Q: The target is a DUF1798 family protein from Fictibacillus, possibly a single domain of it: MENRLLDLTEQLLSLNEEAYHYYMNTTKQAEHDADFYQTVKPFSDRLLPLAEEWKEQSFTFIETRAPKYLHKQQVEDAFENLQFVAVFAFQKDTKERRFTGLVRSIQYTLDIVKDRLDQENL

The starting design is an 87-residue minibinder: QKKKKFSNQIGIVLFMFYLIFSSAKSKSGKLSPKKVKIKLDKFEEILEENLDNKKLIKDFKEFKEEFGSKGFSDEVEKEVKRFIRKD

Folding the sequences together gives this model.
Amino acid sequence: MENRLLDLTEQLLSLNEEAYHYYMNTTKQAEHDADFYQTVKPFSDRLLPLAEEWKEQSFTFIETRAPKYLHKQQVEDAFENLQFVAVFAFQKDTKERRFTGLVRSIQYTLDIVKDRLDQENL
Amino acid sequence: QKKKKFSNQIGIVLFMFYLIFSSAKSKSGKLSPKKVKIKLDKFEEILEENLDNKKLIKDFKEFKEEFGSKGFSDEVEKEVKRFIRKD
């Protein structure tokens, strides 16, 4: 339901911010790339199921409410970018400007979904 | 016989590919070679745009060529799944 979509959106905003801060404060400073089994996969296992459900619930929201300036393609793009952020946050060779761009693009779309949910509840 | 594991970097790249690849499967679970190639070409672009690692990108290009010449096989999918689960 729409309360679940809001909850998922908030959790993804928090996880996207976590990935950003991990990259900035840990990955860039680290001598080696993060271990896949100890770091990358556990983060992905937290994020990706939520992102998948968020995508499905966002599609339902769009189909049933037709909110202004929110389209399925933006949701698809954000979902794809969440998959990339979940891995690129942990690679030393990740280009900072590109990574920050992914994080901001995700945040922009999540904020739109959250804003449209607030409008529907009024 | 020794178990062969992907390096941490190539394994992570193959994990990302596996995620994208799973979304390209048809309803029957069979993959279109054309859709897979489109996904591999797109993923190569994403790697080039986001990683400053020419060797890793070169290794992925070689994987992509090997995958293209052999087609998608159950053995390639099994290797990625094995990496994901850890031996």
């Amino acid at each position: 339901m729409e309360n679940r979509l809001l909850d998922l959106t908030e959790q993804l905003l928090s996880l996207n911010e976590e990935a950003y801060h991990y990259y900035m404060n840990t990955t860039k400073q680290a001598e080696h790339d993060a271990d896949f089994y100890q770091t990358v996969k556990p983060f992905s296992d937290r994020l990706l199921p939520l992102a998948e459900e968020w995508k499905e619930q966002s599609f339902t929201f769009i189909e049933t409410r037709a909110p202004k300036y929110l389209h399925k393609q933006q949701v698809e793009d954000a979902f794809e970018n969440l998959q990339f952020v979940a891995v690129f946050a942990f690679q030393k060779d990740t280009k900072e400007r590109r990574f920050t761009g992914l994080v901001r693009s995700i945040q922009y779309t999540l904020d739109i979904v959250k804003d449209r949910l607030d409008q529907e509840n009024l | 016989q020794k178990k062969k594991k992907f390096s941490n970097q190539i394994g992570i790249v193959l994990f990302m590919f596996y995620l994208i690849f799973s979304s390209a499967k048809s309803k029957s679970g069979k993959l279109s070679p054309k859709k897979v190639k489109i996904k591999l070409d797109k993923f190569e672009e994403i790697l080039e745009e986001n990683l400053d690692n020419k060797k890793l990108i070169k290794d992925f290009k070689e994987f992509k060529e090997e995958f293209g010449s052999k087609g998608f096989s159950d053995e390639v999918e099994k290797e990625v799944k094995r990496f994901i689960r850890k031996d």

What is the site like?

A: Target helices present aromatic and aliphatic residues, including F36, Y37, V40, F84, V87 and F88, bordered by loops carrying D33, D35, D93 and K95. All structures here are predicted, and every binding verdict is computed from them rather than measured. Each variant is compared with the parent, the best design so far.

Q: What does L to Q at binder position 19 do?

A: No real change in binding is expected, so the parent stays. In the first helix, Q19 rests against target L48 as leucine did, suggesting that this spot tolerates a polar side chain.

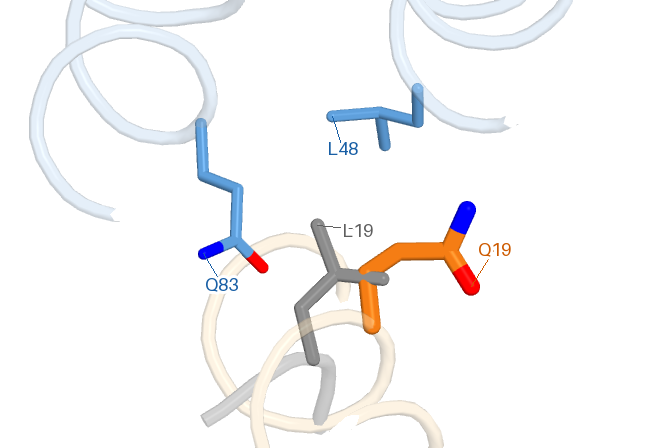
L to Q at position 19 near target L48 and Q83, with the old side chain gray, the new one orange and target residues blue. These views use one predicted model apiece and draw its polar contacts as dashes; the text follows the consensus of the predictions, so the two can differ.

Q: And that mutation together with E to L at position 77?

A: Predicted binding is again about the same. Q19 still meets target L48, and position 77, in the fourth helix, makes no lasting target contact with either residue.

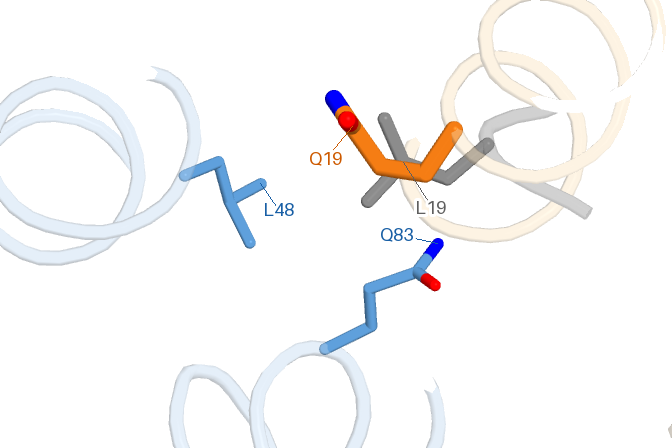
L to Q at position 19, with target L48 and Q83.

Q: What about E to L at position 48 with E to P at position 49?

A: This variant is expected to be a much weaker binder. In the parent's second helix, the E48 backbone hydrogen-bonds to target K95, and E49 forms a salt bridge with target R98. The variant cannot be placed reliably on the target. Proline may distort the helix, but the mutations' effects cannot be separated.

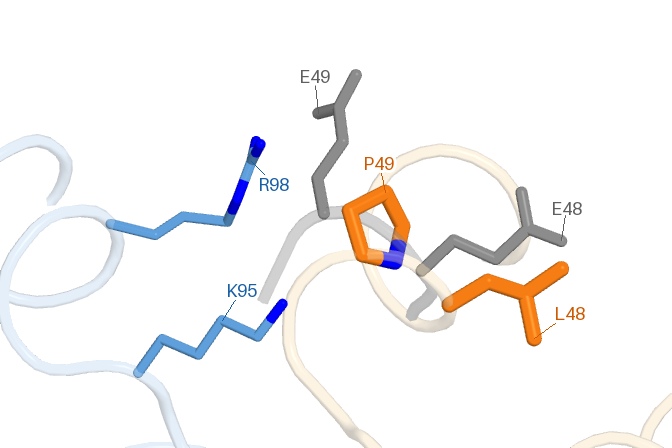
E to L at position 48 and E to P at position 49, with target K95 and R98.

Q: Q to I at position 9?

A: A weaker binder is expected. Q9, in the first helix, hydrogen-bonds to target D33, whereas isoleucine finds no steady partner. Binder I12 also loses target F36, and M16 and I20 lose target F84. A hydrophobic residue may suit this polar edge poorly.

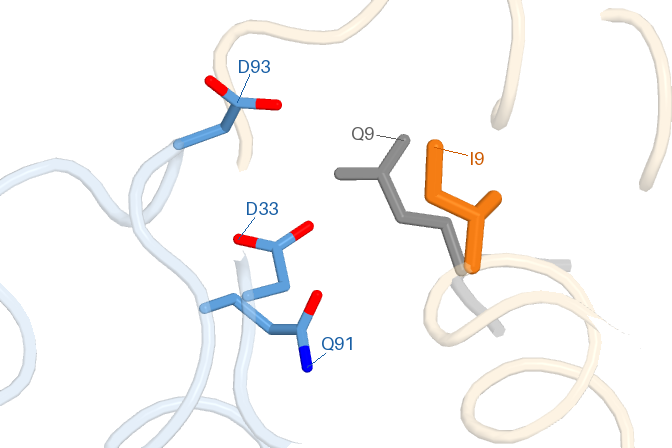
Q to I at position 9, with target D33, Q91 and D93.

Q: How does L to K at position 51 fare with D to A at position 52?

A: The prediction is a far weaker binder. In this binder loop, L51 nestles against target F88 and T94, while D52 touches target K95 and pairs backbone to backbone with D93. No dependable bound arrangement emerges for the variant. A charge in place of leucine could be the cause, though alanine may contribute.

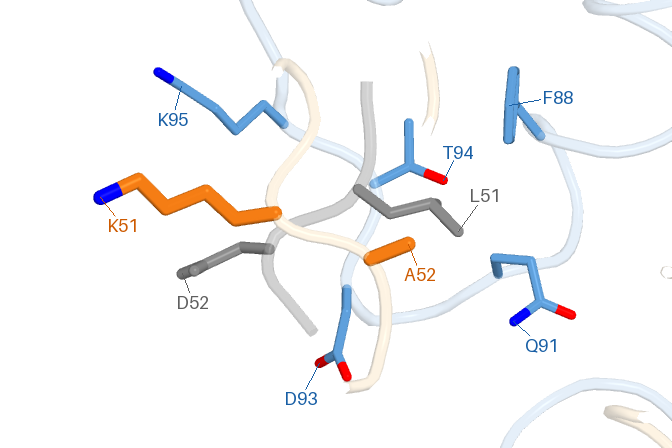
L to K at position 51 and D to A at position 52, with target F88, D93 and K95.

Q: F to N at position 15, plus N to M at position 50?

A: Binding is expected to hold level. F15 lies against target F36 and S44; asparagine touches F36 and V40 and hydrogen-bonds to S44. M50 keeps its predecessor's contact with target F88 and backbone bond to K95, and reaches R98, F99 and L102. Other contacts disappear, including binder Q9's bond to D33, so gains and losses may cancel.

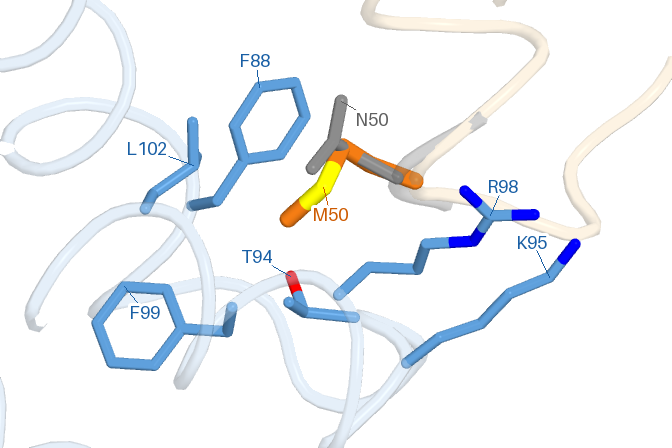
N to M at position 50, with target F88, K95, R98, F99 and L102.

Q: K to E at position 86?

A: That is expected to give a weaker binder. K86, in a loop at the binder's end, leans on target Y37, while glutamate makes a backbone hydrogen bond to it instead. Lysine's long, positively tipped chain may suit the aromatic ring better.

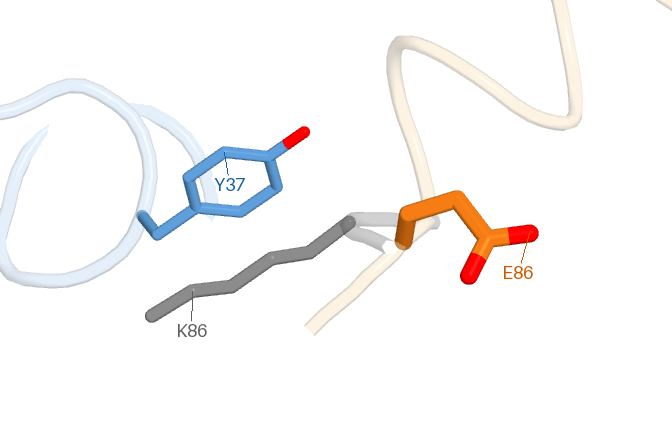
K to E at position 86, with target Y37.

Q: What comes of S to T at position 23 with F to A at position 63?

A: The variant is expected to be a stronger binder and becomes the parent. S23, in the first helix, has no stable contact, but threonine, with its extra methyl group, meets target F79. Binder I12 and F15 gain target V40, and L19 gains Q83. Q9's bond to D33 goes, so it appears dispensable. Position 63, in the third helix, has no steady target contact either way, yet could share the credit by altering the fold.

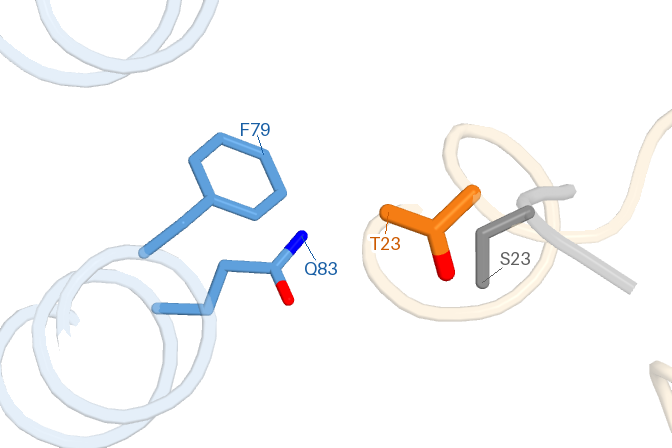
S to T at position 23, with target F79 and Q83.

Q: F to V at position 43?

A: A much weaker binder is predicted. Both residues reach target F84 from the second helix, but valine offers far less surface than an aromatic ring. Binder F15 also loses target V40, and L19 its backbone bond to Q83, hinting that F43 helps seat the first helix.

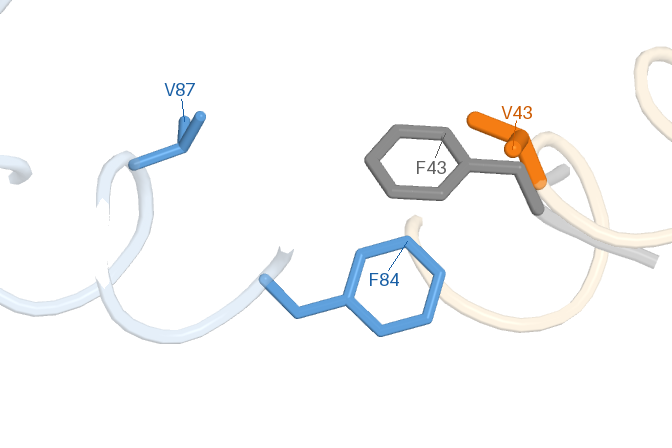
F to V at position 43, with target F84 and V87.

Q: K to R at position 42, along with F to I at position 83?

A: This too is expected to be a far weaker binder. R42 keeps lysine's salt bridge to target E80 and also lies against that residue. In the fourth helix, I83 touches target F36, and the backbone bond moves from Y37 to K41. Binder K39 loses its salt bridge to E80, and K86 leaves Y37. Neither mutation can be singled out.

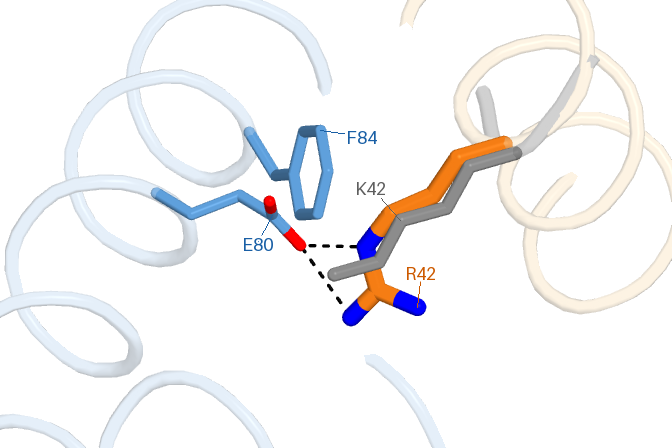
K to R at position 42, with target E80 and F84.

Q: I to S at position 46, combined with K to E at position 86?

A: The expectation is a weaker binder. Serine, in the second helix, still touches target F84 and F88, but is small and polar where isoleucine is hydrophobic. E86 only grazes target Y37. That mutation was unfavorable alone, so serine's share is unclear.

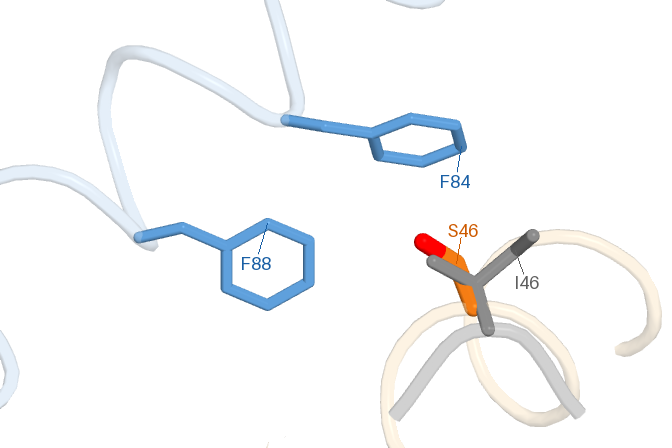
I to S at position 46, with target F84 and F88.

Q: And I to F at position 46?

A: It is also expected to be a weaker binder. Phenylalanine retains target F84 and F88 and adds L102, so the contacts don't explain the drop. Perhaps the ring fits less comfortably than isoleucine.

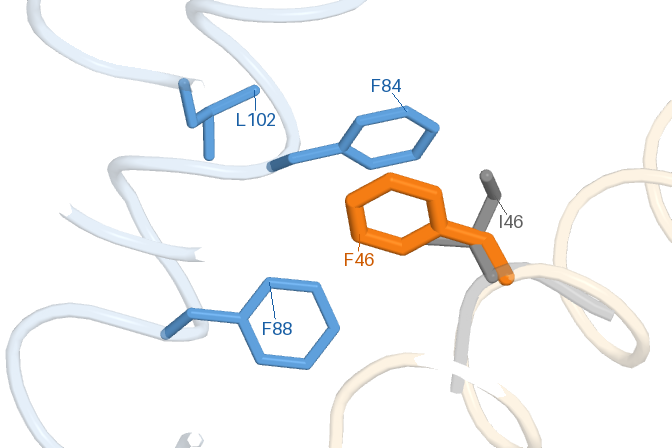
I to F at position 46, with target F84, F88 and L102.

Q: Q to R at position 9 with G to R at position 11?

A: A stronger binder is expected, and this becomes the parent. Position 9 has no steady contact before or after. G11, also in the first helix, only brushes target F36, whereas arginine lies against F36 and Y37, as its long chain and flat, charged end allow. Binder E79 gains a hydrogen bond to Y37, while K86 leaves that ring. R11 looks the likelier contributor, though it is not tested alone.

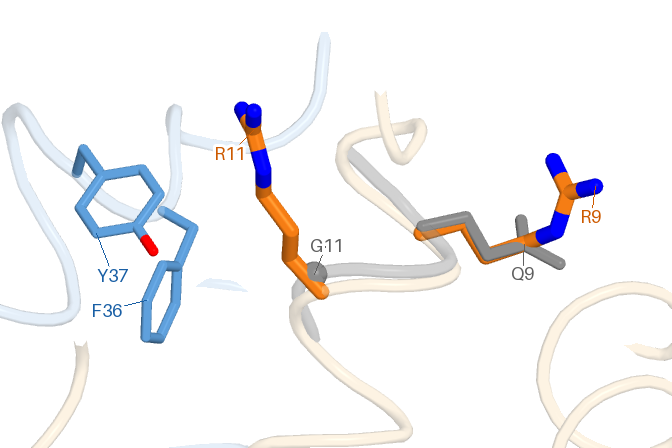
G to R at position 11 and Q to R at position 9, with target F36 and Y37.

Q: N to I at position 8?

A: This is expected to make a far weaker binder. N8, in the first helix, hydrogen-bonds to the backbone of target A34 and F36 and touches D35. Isoleucine's side chain cannot form such bonds and holds no steady contact. Binder I12 loses target V40 and E79 loses Y37, suggesting that asparagine anchors this end of the interface.

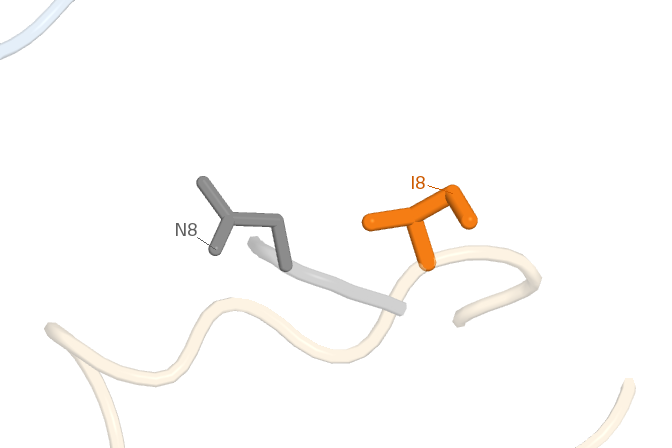
N to I at position 8, with the old binder laid onto the new pose and no target residue close enough to draw.

Q: M to L at position 16?

A: The variant is expected to be a stronger binder and takes over as parent. M16 presses on target V87, while leucine only skims F84 and V87, and some contacts elsewhere are lost. The contacts don't account for the gain; leucine may simply settle the first helix better.

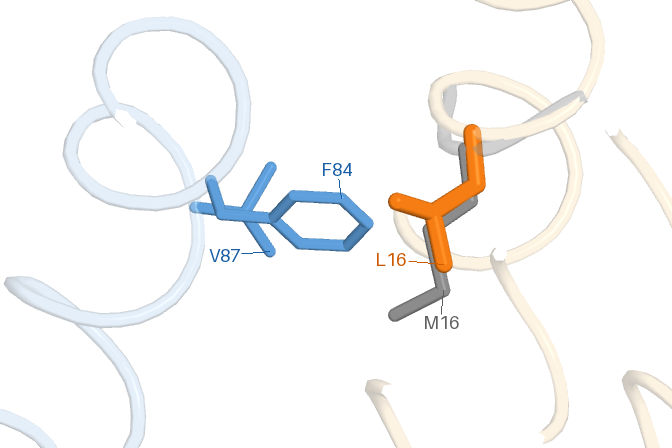
M to L at position 16, with target F84 and V87.

Q: K to G at position 5, with L to K at position 51?

A: A much weaker binder is expected. K5, in a loop, has no regular target contact, while L51 sits against target F88 and T94. The variant has no trustworthy placement on the target. Both variants carrying K51 end this way, which points to lysine without isolating it.

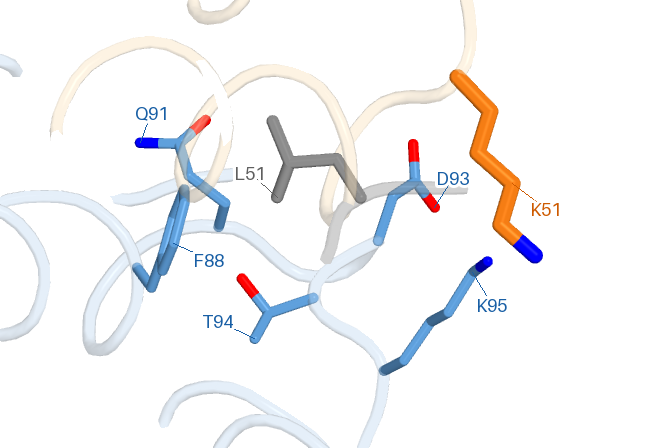
L to K at position 51, with the variant laid onto the parent's pose beside target F88 and T94.

Q: I to L at position 12, with E to G at position 49?

A: The pair is expected to yield a weaker binder. L12 keeps target F36 and V40 but loses isoleucine's contact with Q91. E49 now only brushes target K95 and R98, and glycine makes a backbone bond to R98. Leucine's different branching or glycine's tendency to loosen helices could be responsible.

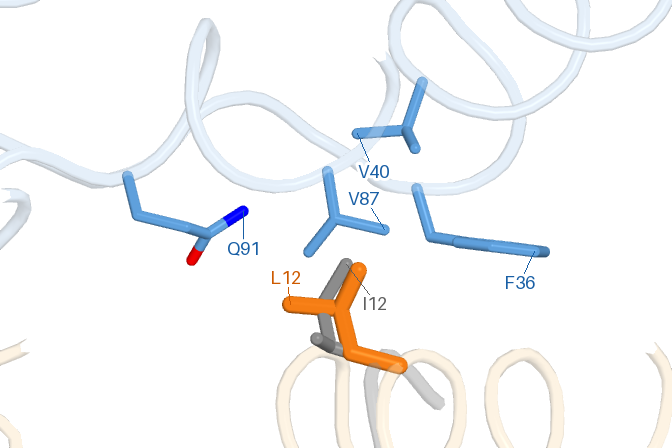
I to L at position 12, with target F36, V40, V87 and Q91.

Q: Which design is best overall?

A: The one carrying Q to R at position 9, G to R at 11, M to L at 16, S to T at 23 and F to A at 63. It is expected to be a much stronger binder than the start, with a confidently predicted interface.

Its sequence is: QKKKKFSNRIRIVLFLFYLIFSTAKSKSGKLSPKKVKIKLDKFEEILEENLDNKKLIKDFKEAKEEFGSKGFSDEVEKEVKRFIRKD

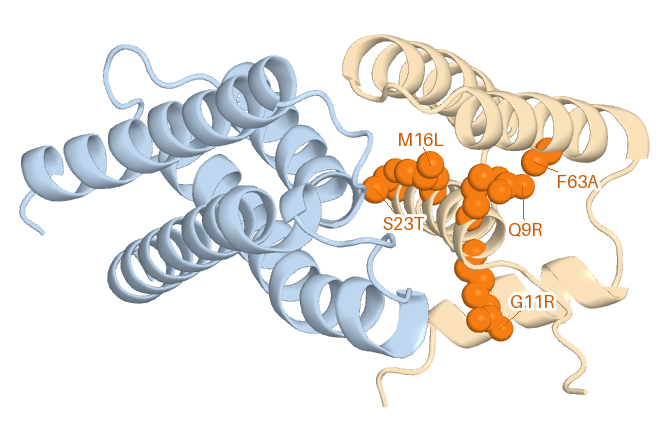
The whole final complex, with the target pale blue, the binder pale orange and side chains that differ from the start as orange spheres.

Q: What does this target want from a binder?

A: The predictions favor hydrophobic cover for target F84 and F88: an aromatic ring at binder position 43, isoleucine at 46 and, probably, leucine at 51, beside backbone bonds from 50 and 52 to target K95 and D93. Around target F36 and Y37, they favor asparagine at binder position 8 for hydrogen bonding and, less certainly, arginine at 11, isoleucine at 12 and phenylalanine at 83. Leucine is preferred to methionine at 16, threonine at 23 may help by reaching target F79, and 19 tolerates glutamine.

They disfavor isoleucine at 8 or 9, valine at 43, phenylalanine at 46 and glutamate at 86. Lysine at 51 and proline or glycine at 49 are suspect, though seen only alongside other mutations.